The target is an acylphosphatase from Ruminococcus, or possibly one domain of it. Enzymes of this family hydrolyse acyl phosphates.

Target sequence: MLTKRKTIRRAYRFYGRVQAVGFRWQARTAAQHYGATGWVRNEYDDSVSMEIQATADVIDEVIAAIRRGTYIRIDRMEVRELATDPEERGFRVRY

The starting design is a minibinder of 67 residues: MSALDRFAEKSLRRFRRMLRSGAIDPRDGTIVVFFRQSPDYELAVTLRADPSGRISVERRRIDYADR

A model of the two together, with the target as the first chain:
């Protein structure tokens, strides 16, 4: 059975109370803590976009950490698989 | 078994794992998982938890050219 050690990349879109509530700060902090790479950005429709690259378990831990933010409420997520970028370093906020 | 059914089963396993890890709110968390099937369309599976512990699964095909 495949294990959780394979690095993958995903695009997420988050809907709910996700802007102006520290979402992007939580995402960067958690991603840096767990060693995930990618980026997070506010969208004009009040959603938040994130691309994140790590093992599946790490990605789940990052999202769980974001959910623990005091004012953050994630009502709905959209997710797609992406090709990995083995050269990517760090996790940043985009504008 | 269809490609959509296989994708839905995989998505359900992922969803249950996210519930166990705390990545999704077990009371009414929702995730939509997209899978590009071809240049012309994609498949989507919506998974939603409710407070009873029930998980609903909705399957959908999205044609790019019709929109």
């Amino acid at each position: 059975m495949l294990t959780k050690r394979k690095t993958i990349r995903r695009a997420y879109r988050f809907y709910g109370r996700v802007q102006a509530v520290g979402f992007r700060w939580q995402a960067r902090t958690a991603a840096q803590h767990y060693g995930a790479t990618g980026w997070v950005r506010n969208e004009y429709d009040d959603s938040v976009s994130m691309e994140i690259q790590a093992t599946a378990d790490v990605i789940d831990e990052v999202i769980a950490a974001i959910r623990r933010g005091t004012y953050i409420r994630i009502d709905r997520m959209e997710v797609r698989e992406l090709a990995t970028d083995p050269e990517e370093r760090g996790f940043r906020v985009r504008y | 078994m269809s490609a959509l059914d296989r994708f839905a089963e995989k998505s359900l396993r992922r969803f249950r794992r996210m519930l166990r890890s705390g990545a999704i709110d077990p009371r009414d968390g929702t995730i939509v998982v997209f899978f590009r099937q071809s240049p012309d369309y994609e498949l989507a599976v919506t998974l939603r938890a409710d407070p009873s512990g029930r998980i609903s699964v909705e399957r959908r095909r999205i044609d790019y050219a019709d929109r």

The site on the target combines a strand running from Asp75 to Glu81, the nearby strand residue Arg10, and a helical surface that includes Ala56, Asp57, Asp60, Ile63, Ala64 and Arg67. The binder's first strand pairs with the target strand through backbone hydrogen bonds, while its first helix, the following loop and its second strand supply further contacts.

All structures and effects on binding described here come from computer prediction, and none is measured. Each candidate makes one substitution in the template, the best design so far, and is compared with it.

## Candidate 1: D25P

D25P is predicted to impair binding severely. Asp25 lies in the binder's loop and only grazes the target's Arg67. With proline there, the model cannot place the binder reliably, so there are no new contacts to compare. Proline removes a negative charge and restricts the backbone, and either change could matter. The starting design remains the template.

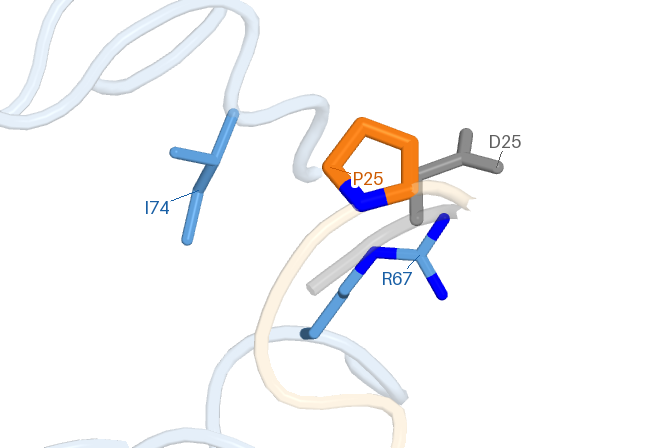
D25P beside the target's Arg67 and Ile74, with the old side chain in gray, the new one in orange and target residues in blue. Dashes in these pictures mark polar contacts in a single prediction; the text counts only contacts that most of the models share.

## Candidate 2: I24L

The substitution I24L is predicted to be deleterious, and the template is unchanged. Both side chains at this loop position rest against the target's Met77, but with leucine the neighbouring binder residue Ala23 loses contact with the target's Asp60. Isoleucine branches closer to the backbone than leucine does, which may help hold the loop against the target helix.

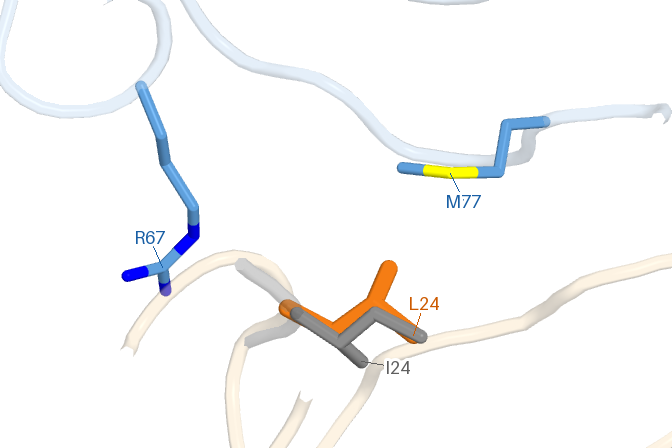
I24L with the target's Arg67 and Met77.

## Candidate 3: V33L

Lengthening a side chain in the binder's first strand, V33L is predicted to diminish binding. Leucine touches the target's Val79, as valine does. The backbone hydrogen bond to the target's Arg67 passes from binder Gly22 to Ala23, and binder Thr30 gains one with the target's Asp75. These rearrangements suggest that the larger residue nudges the binder out of position. Valine stays.

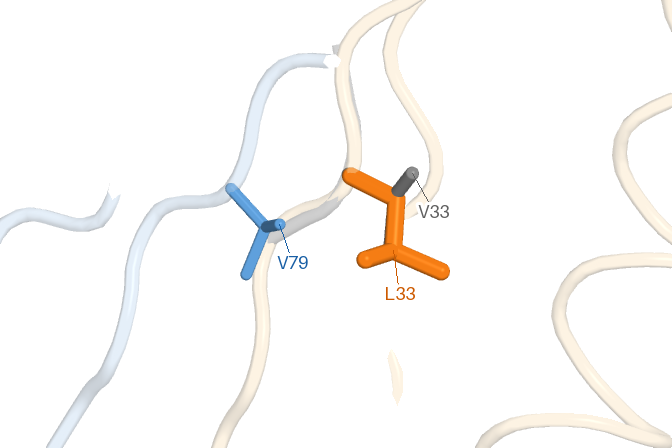
V33L with the target's Val79.

## Candidate 4: Y41A

Y41A is predicted to improve binding. Position 41 is in the binder's second strand, and neither tyrosine nor alanine makes a persistent contact with the target, so the contacts do not explain the gain. Removing the ring may act indirectly, through the binder's own structure. This candidate becomes the template.

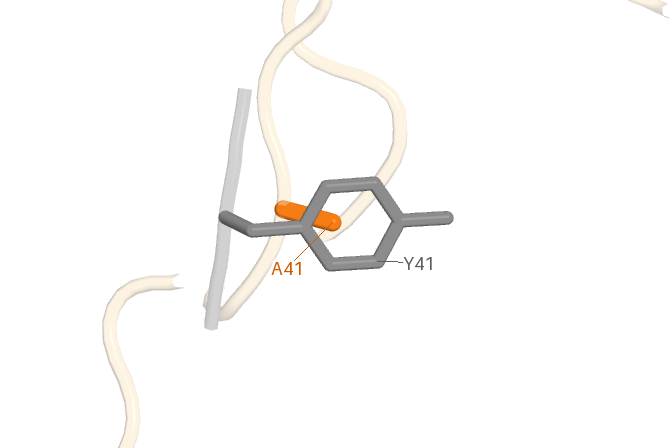
Y41A, with no target residue close enough to be drawn.

## Candidate 5: A23V

In the new template, A23V is predicted to impair binding. Ala23 of the binder's loop nestles against the target's Asp60 and Ile63, whereas valine only brushes Ile63, Ala64, Arg67, Ile74 and Met77. The salt bridges from binder Arg14 to target Glu81 and from binder Asp25 to target Arg67 disappear, as does the contact of binder Val33 with target Val79. The extra bulk probably keeps the loop from seating closely. Alanine is retained.

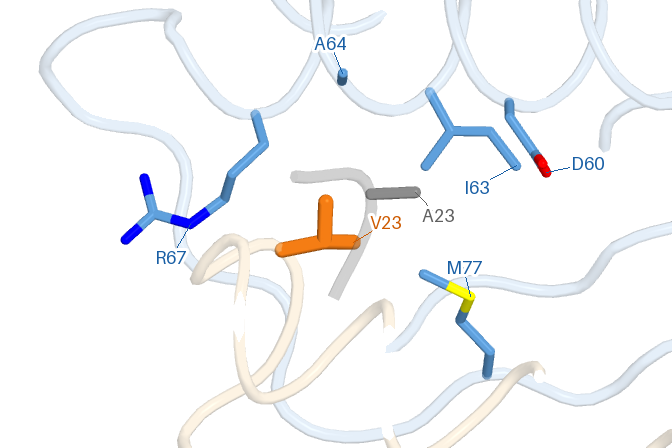
A23V among the target's Asp60, Ile63, Ala64, Arg67 and Met77.

## Candidate 6: F34L

The exchange F34L is predicted to be beneficial. Phe34, in the binder's first strand, lies against the target's Glu78 and Arg80 and forms a backbone hydrogen bond with Val79. Leucine keeps that bond and the Arg80 contact but no longer reaches Glu78. A smaller aliphatic group may fit better beside these long, charged side chains, although the contacts alone do not establish why. The template now carries Y41A and F34L.

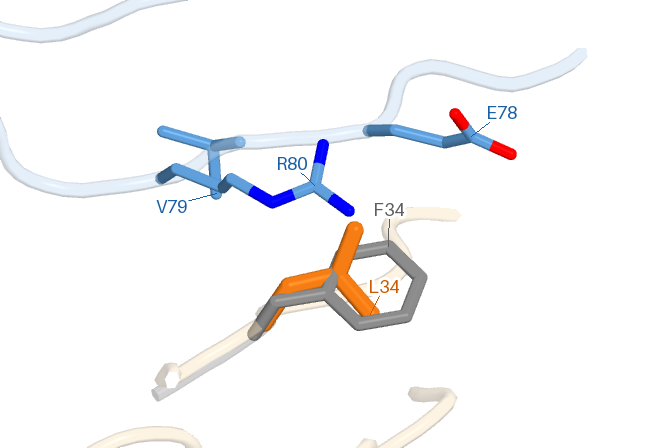
F34L with the target's Glu78, Val79 and Arg80.

## Candidate 7: T30I

T30I is predicted to diminish binding sharply. In the binder's first strand, both residues touch the target's Arg76 and make a backbone hydrogen bond with Met77. The only addition is a contact between binder Arg14 and target Arg10, which are both positive. This hardly accounts for so large a loss, though threonine's small, polar side chain may suit the charged surroundings better. The substitution is dropped.

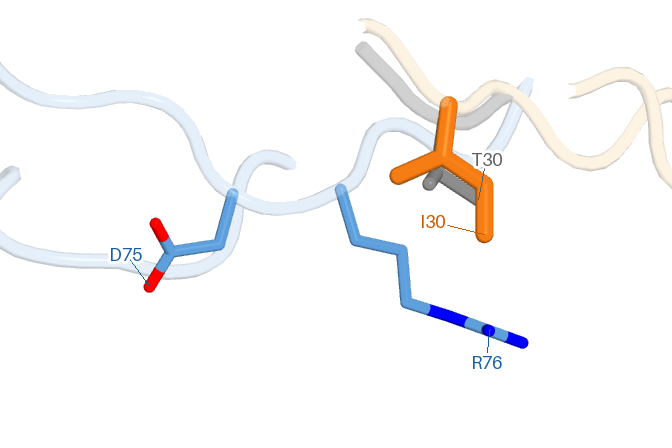
T30I with the target's Asp75 and Arg76.

## Candidate 8: A23V

Made again, now with Leu34 present, A23V is predicted to be strongly deleterious. This time valine keeps alanine's contacts with the target's Asp60 and Ile63 and adds a backbone hydrogen bond to Arg67. The contacts do not reveal the penalty, but the direction is the same in both backgrounds, consistent with a tight space for this loop residue. The template keeps Ala23.

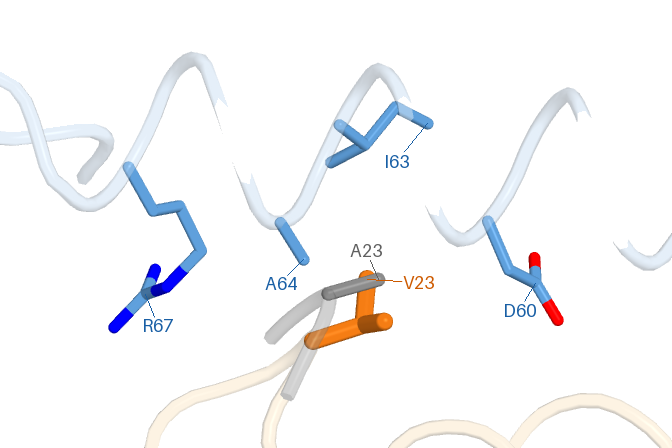
A23V with the target's Asp60, Ile63, Ala64 and Arg67.

## Candidate 9: I31Y

With I31Y, the change is predicted to impair binding greatly. Ile31, in the binder's first strand, covers the target's hydrophobic Met77 and Val79, and tyrosine reaches both as well. However, binder Ala23 loses target Asp60, and binder Val33 loses target Val79. Binder Arg17 gains a salt bridge with Asp60 and Thr30 a backbone bond with Asp75, while binder Arg36 approaches the like-charged target Arg80. The ring seems too large to fit without displacing its neighbours, and isoleucine stays.

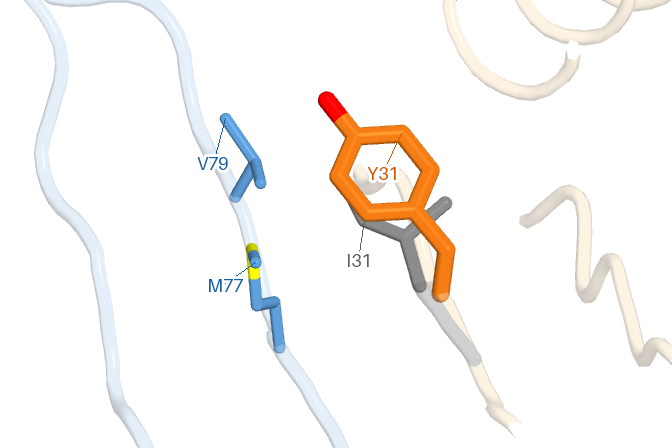
I31Y with the target's Met77 and Val79.

## Candidate 10: A23H

A23H is predicted to diminish binding substantially. Histidine keeps the contact with the target's Asp60 but loses Ile63, and binder Gly22 and Asp25 both release the target's Arg67. Along the binder strand, Thr30 trades its Arg76 contact for a backbone bond with Asp75, and Leu34 touches Glu78. As with valine, the likely problem is a side chain too big for the space against the target helix. The template stands.

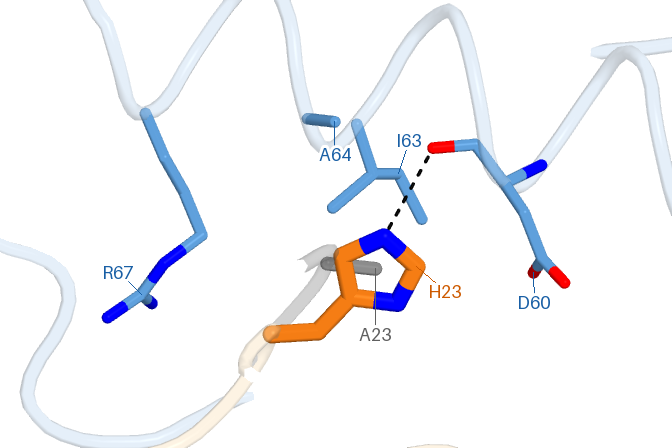
A23H with the target's Asp60, Ile63, Ala64 and Arg67.

## Candidate 11: M18R

In the binder's first helix, M18R is predicted to be highly deleterious. Methionine lies against the target's Met77, whereas arginine reaches Ala56 and forms salt bridges with Asp57 and Asp60. Meanwhile, binder Gly22 and Asp25 lose the target's Arg67, binder Ile31 loses Val79, and Thr30 gains a backbone bond with Asp75. The new charge pairs apparently cannot make up for the lost hydrophobic packing and loop contacts. Met18 is kept.

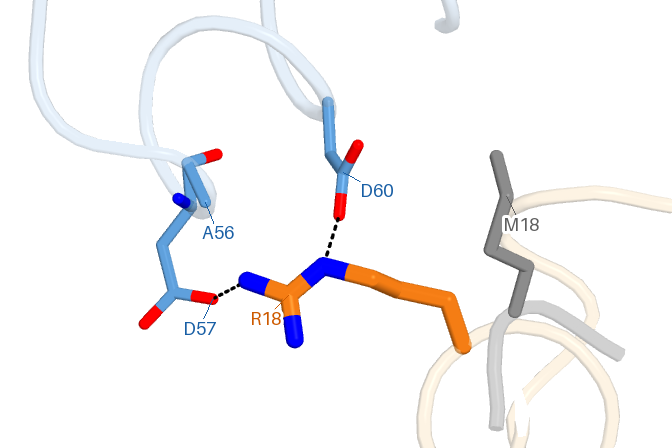
M18R with the target's Ala56, Asp57 and Asp60, the old binder laid onto the new pose.

## Candidate 12: E42R

The charge reversal E42R is predicted to be roughly neutral. Glu42, in the binder's second strand, forms a salt bridge with the target's Arg80, while arginine finds no lasting partner. The binder shifts: Val33 now makes a backbone hydrogen bond with the target's Met77, Thr30 loses Met77 and Arg76, and Ile24 leaves Met77. This altered strand pairing may offset the missing salt bridge. With no clear gain, the template is unchanged.

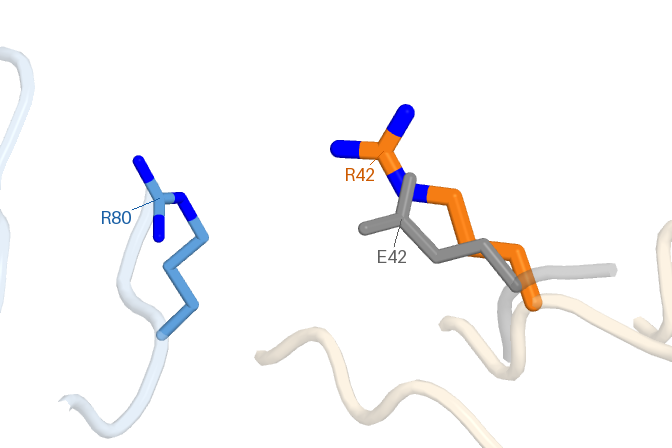
E42R with the target's Arg80.

## Candidate 13: E42Q

E42Q is predicted to impair binding markedly. Glutamine has nearly the shape of glutamate but no charge, and it only skims the target's Arg80. Binder Ile24 also loses target Met77, and binder Arg14 comes against target Arg10. The salt bridge therefore appears valuable in the template's pose, even though the arginine variant manages without it in a different one. Glutamate remains.

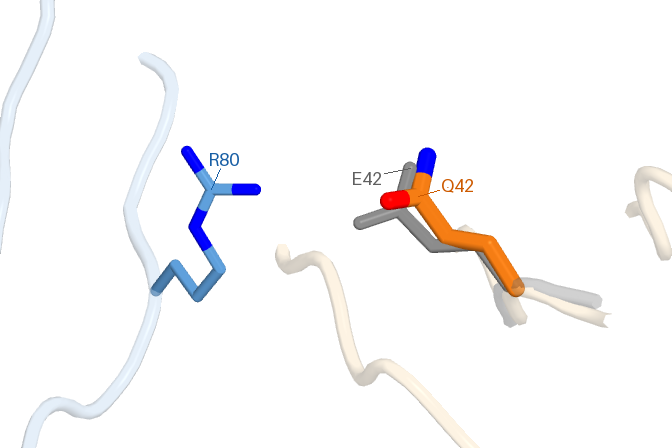
E42Q with the target's Arg80.

## Candidate 14: M18L

Although chemically conservative, M18L is predicted to diminish binding drastically. Methionine in the binder helix contacts the target's Met77, but with leucine no trustworthy arrangement of the complex emerges. Taken with the arginine result, this suggests that the position needs a side chain that is both nonpolar and long and flexible. The substitution is not carried forward.

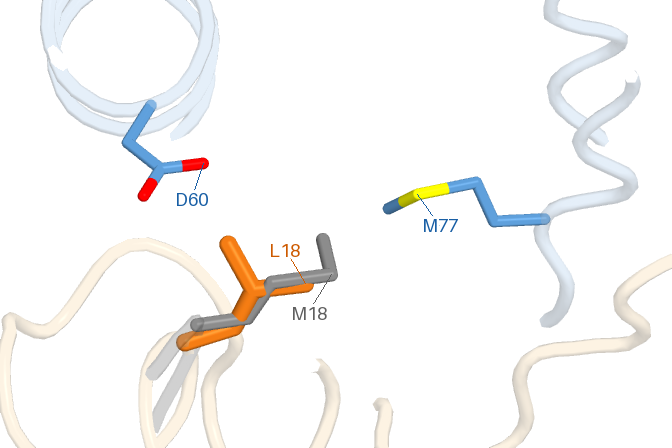
M18L with the target's Asp60 and Met77.

## Candidate 15: E42V

The substitution E42V is predicted to be severely deleterious. Valine is short and uncharged, so it cannot reproduce glutamate's salt bridge with the target's Arg80, and the binder's placement becomes uncertain. Like glutamine, it may give up the charge pair without finding the alternative fit seen with arginine. The template keeps Glu42.

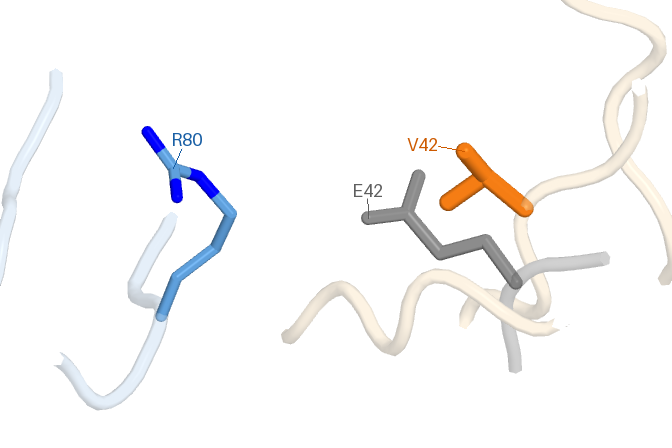
E42V with the target's Arg80.

## Candidate 16: R14E

R14E is predicted to boost binding. Arg14, in the binder's first helix, forms a salt bridge with the target's Glu81 but also sits near the positive Arg10. Glutamate gives up Glu81 and pairs with Arg10 instead. The gain plausibly comes from keeping a salt bridge while removing a close approach of like charges. R14E joins Y41A and F34L in the template.

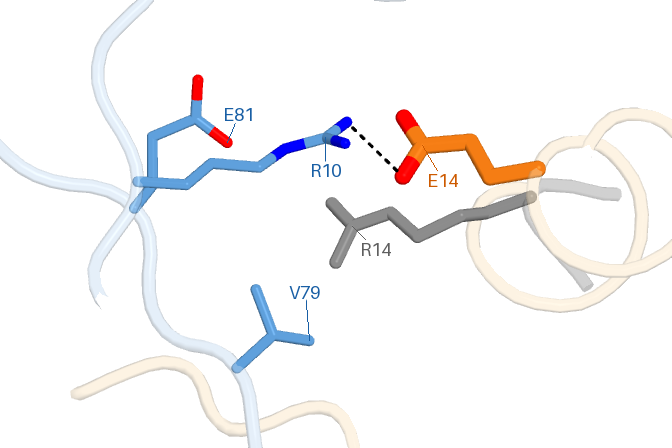
R14E with the target's Arg10, Val79 and Glu81.

## Candidate 17: V32I

V32I is predicted to leave binding essentially unchanged. Both residues in the binder's first strand form backbone hydrogen bonds with the target's Met77 and Val79 and lean on Glu78. The backbone probably does most of the work here, leaving little for the extra carbon to add. Valine is retained.

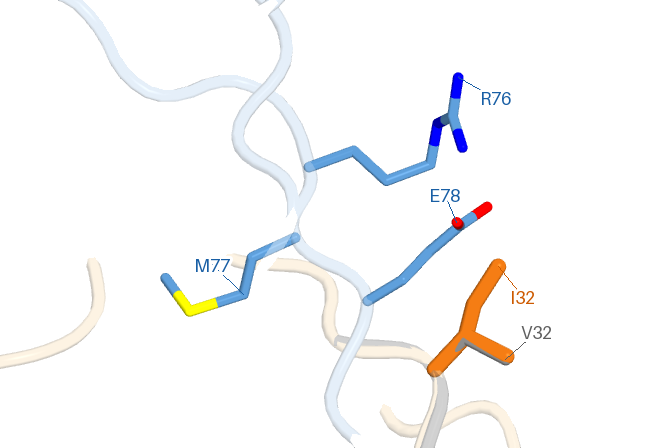
V32I with the target's Arg76, Met77 and Glu78.

## The resulting design

The best design carries R14E, F34L and Y41A. It is predicted to bind far better than the starting design, and its interface is modelled with confidence.

Final sequence: MSALDRFAEKSLREFRRMLRSGAIDPRDGTIVVLFRQSPDAELAVTLRADPSGRISVERRRIDYADR

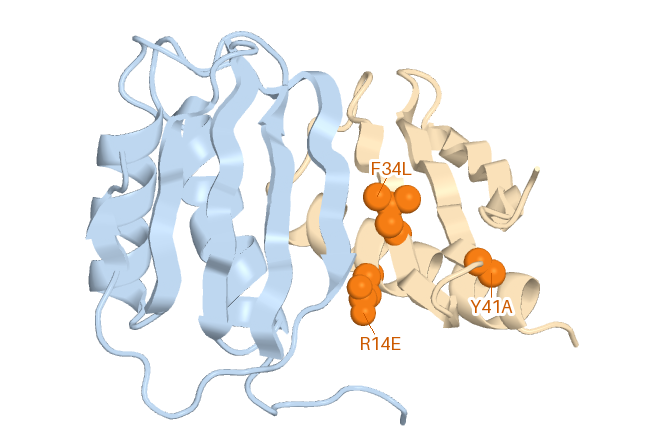
The whole final complex, with the target in pale blue, the binder in pale orange and the side chains that differ from the start as orange spheres.

## What this target wants

The predictions favor a binder strand that pairs with the backbone of the target's Met77 and Val79, through binder positions 30, 32 and 34. Threonine is preferred to isoleucine at 30, valine and isoleucine serve equally at 32, and leucine is preferred to phenylalanine at 34. The side chains of Met77 and Val79 form a hydrophobic patch, best covered here by binder Met18, Ile24, Ile31 and Val33. Shape appears to matter, since leucine at 18, 24 or 33 and tyrosine at 31 all lower predicted binding.

Against the target helix, the predictions favor a small residue at binder position 23, with Gly22 and Asp25 holding the target's Arg67. Around the edge they favor acidic partners for the target's arginines, including Glu14 for Arg10 and Glu42 for Arg80. Away from the contacts, alanine is preferred to tyrosine at 41.

The changes to avoid, on these predictions, are extra bulk at 23, proline at 25, glutamine or valine at 42, arginine at 14, and salt bridges gained at the expense of the hydrophobic patch.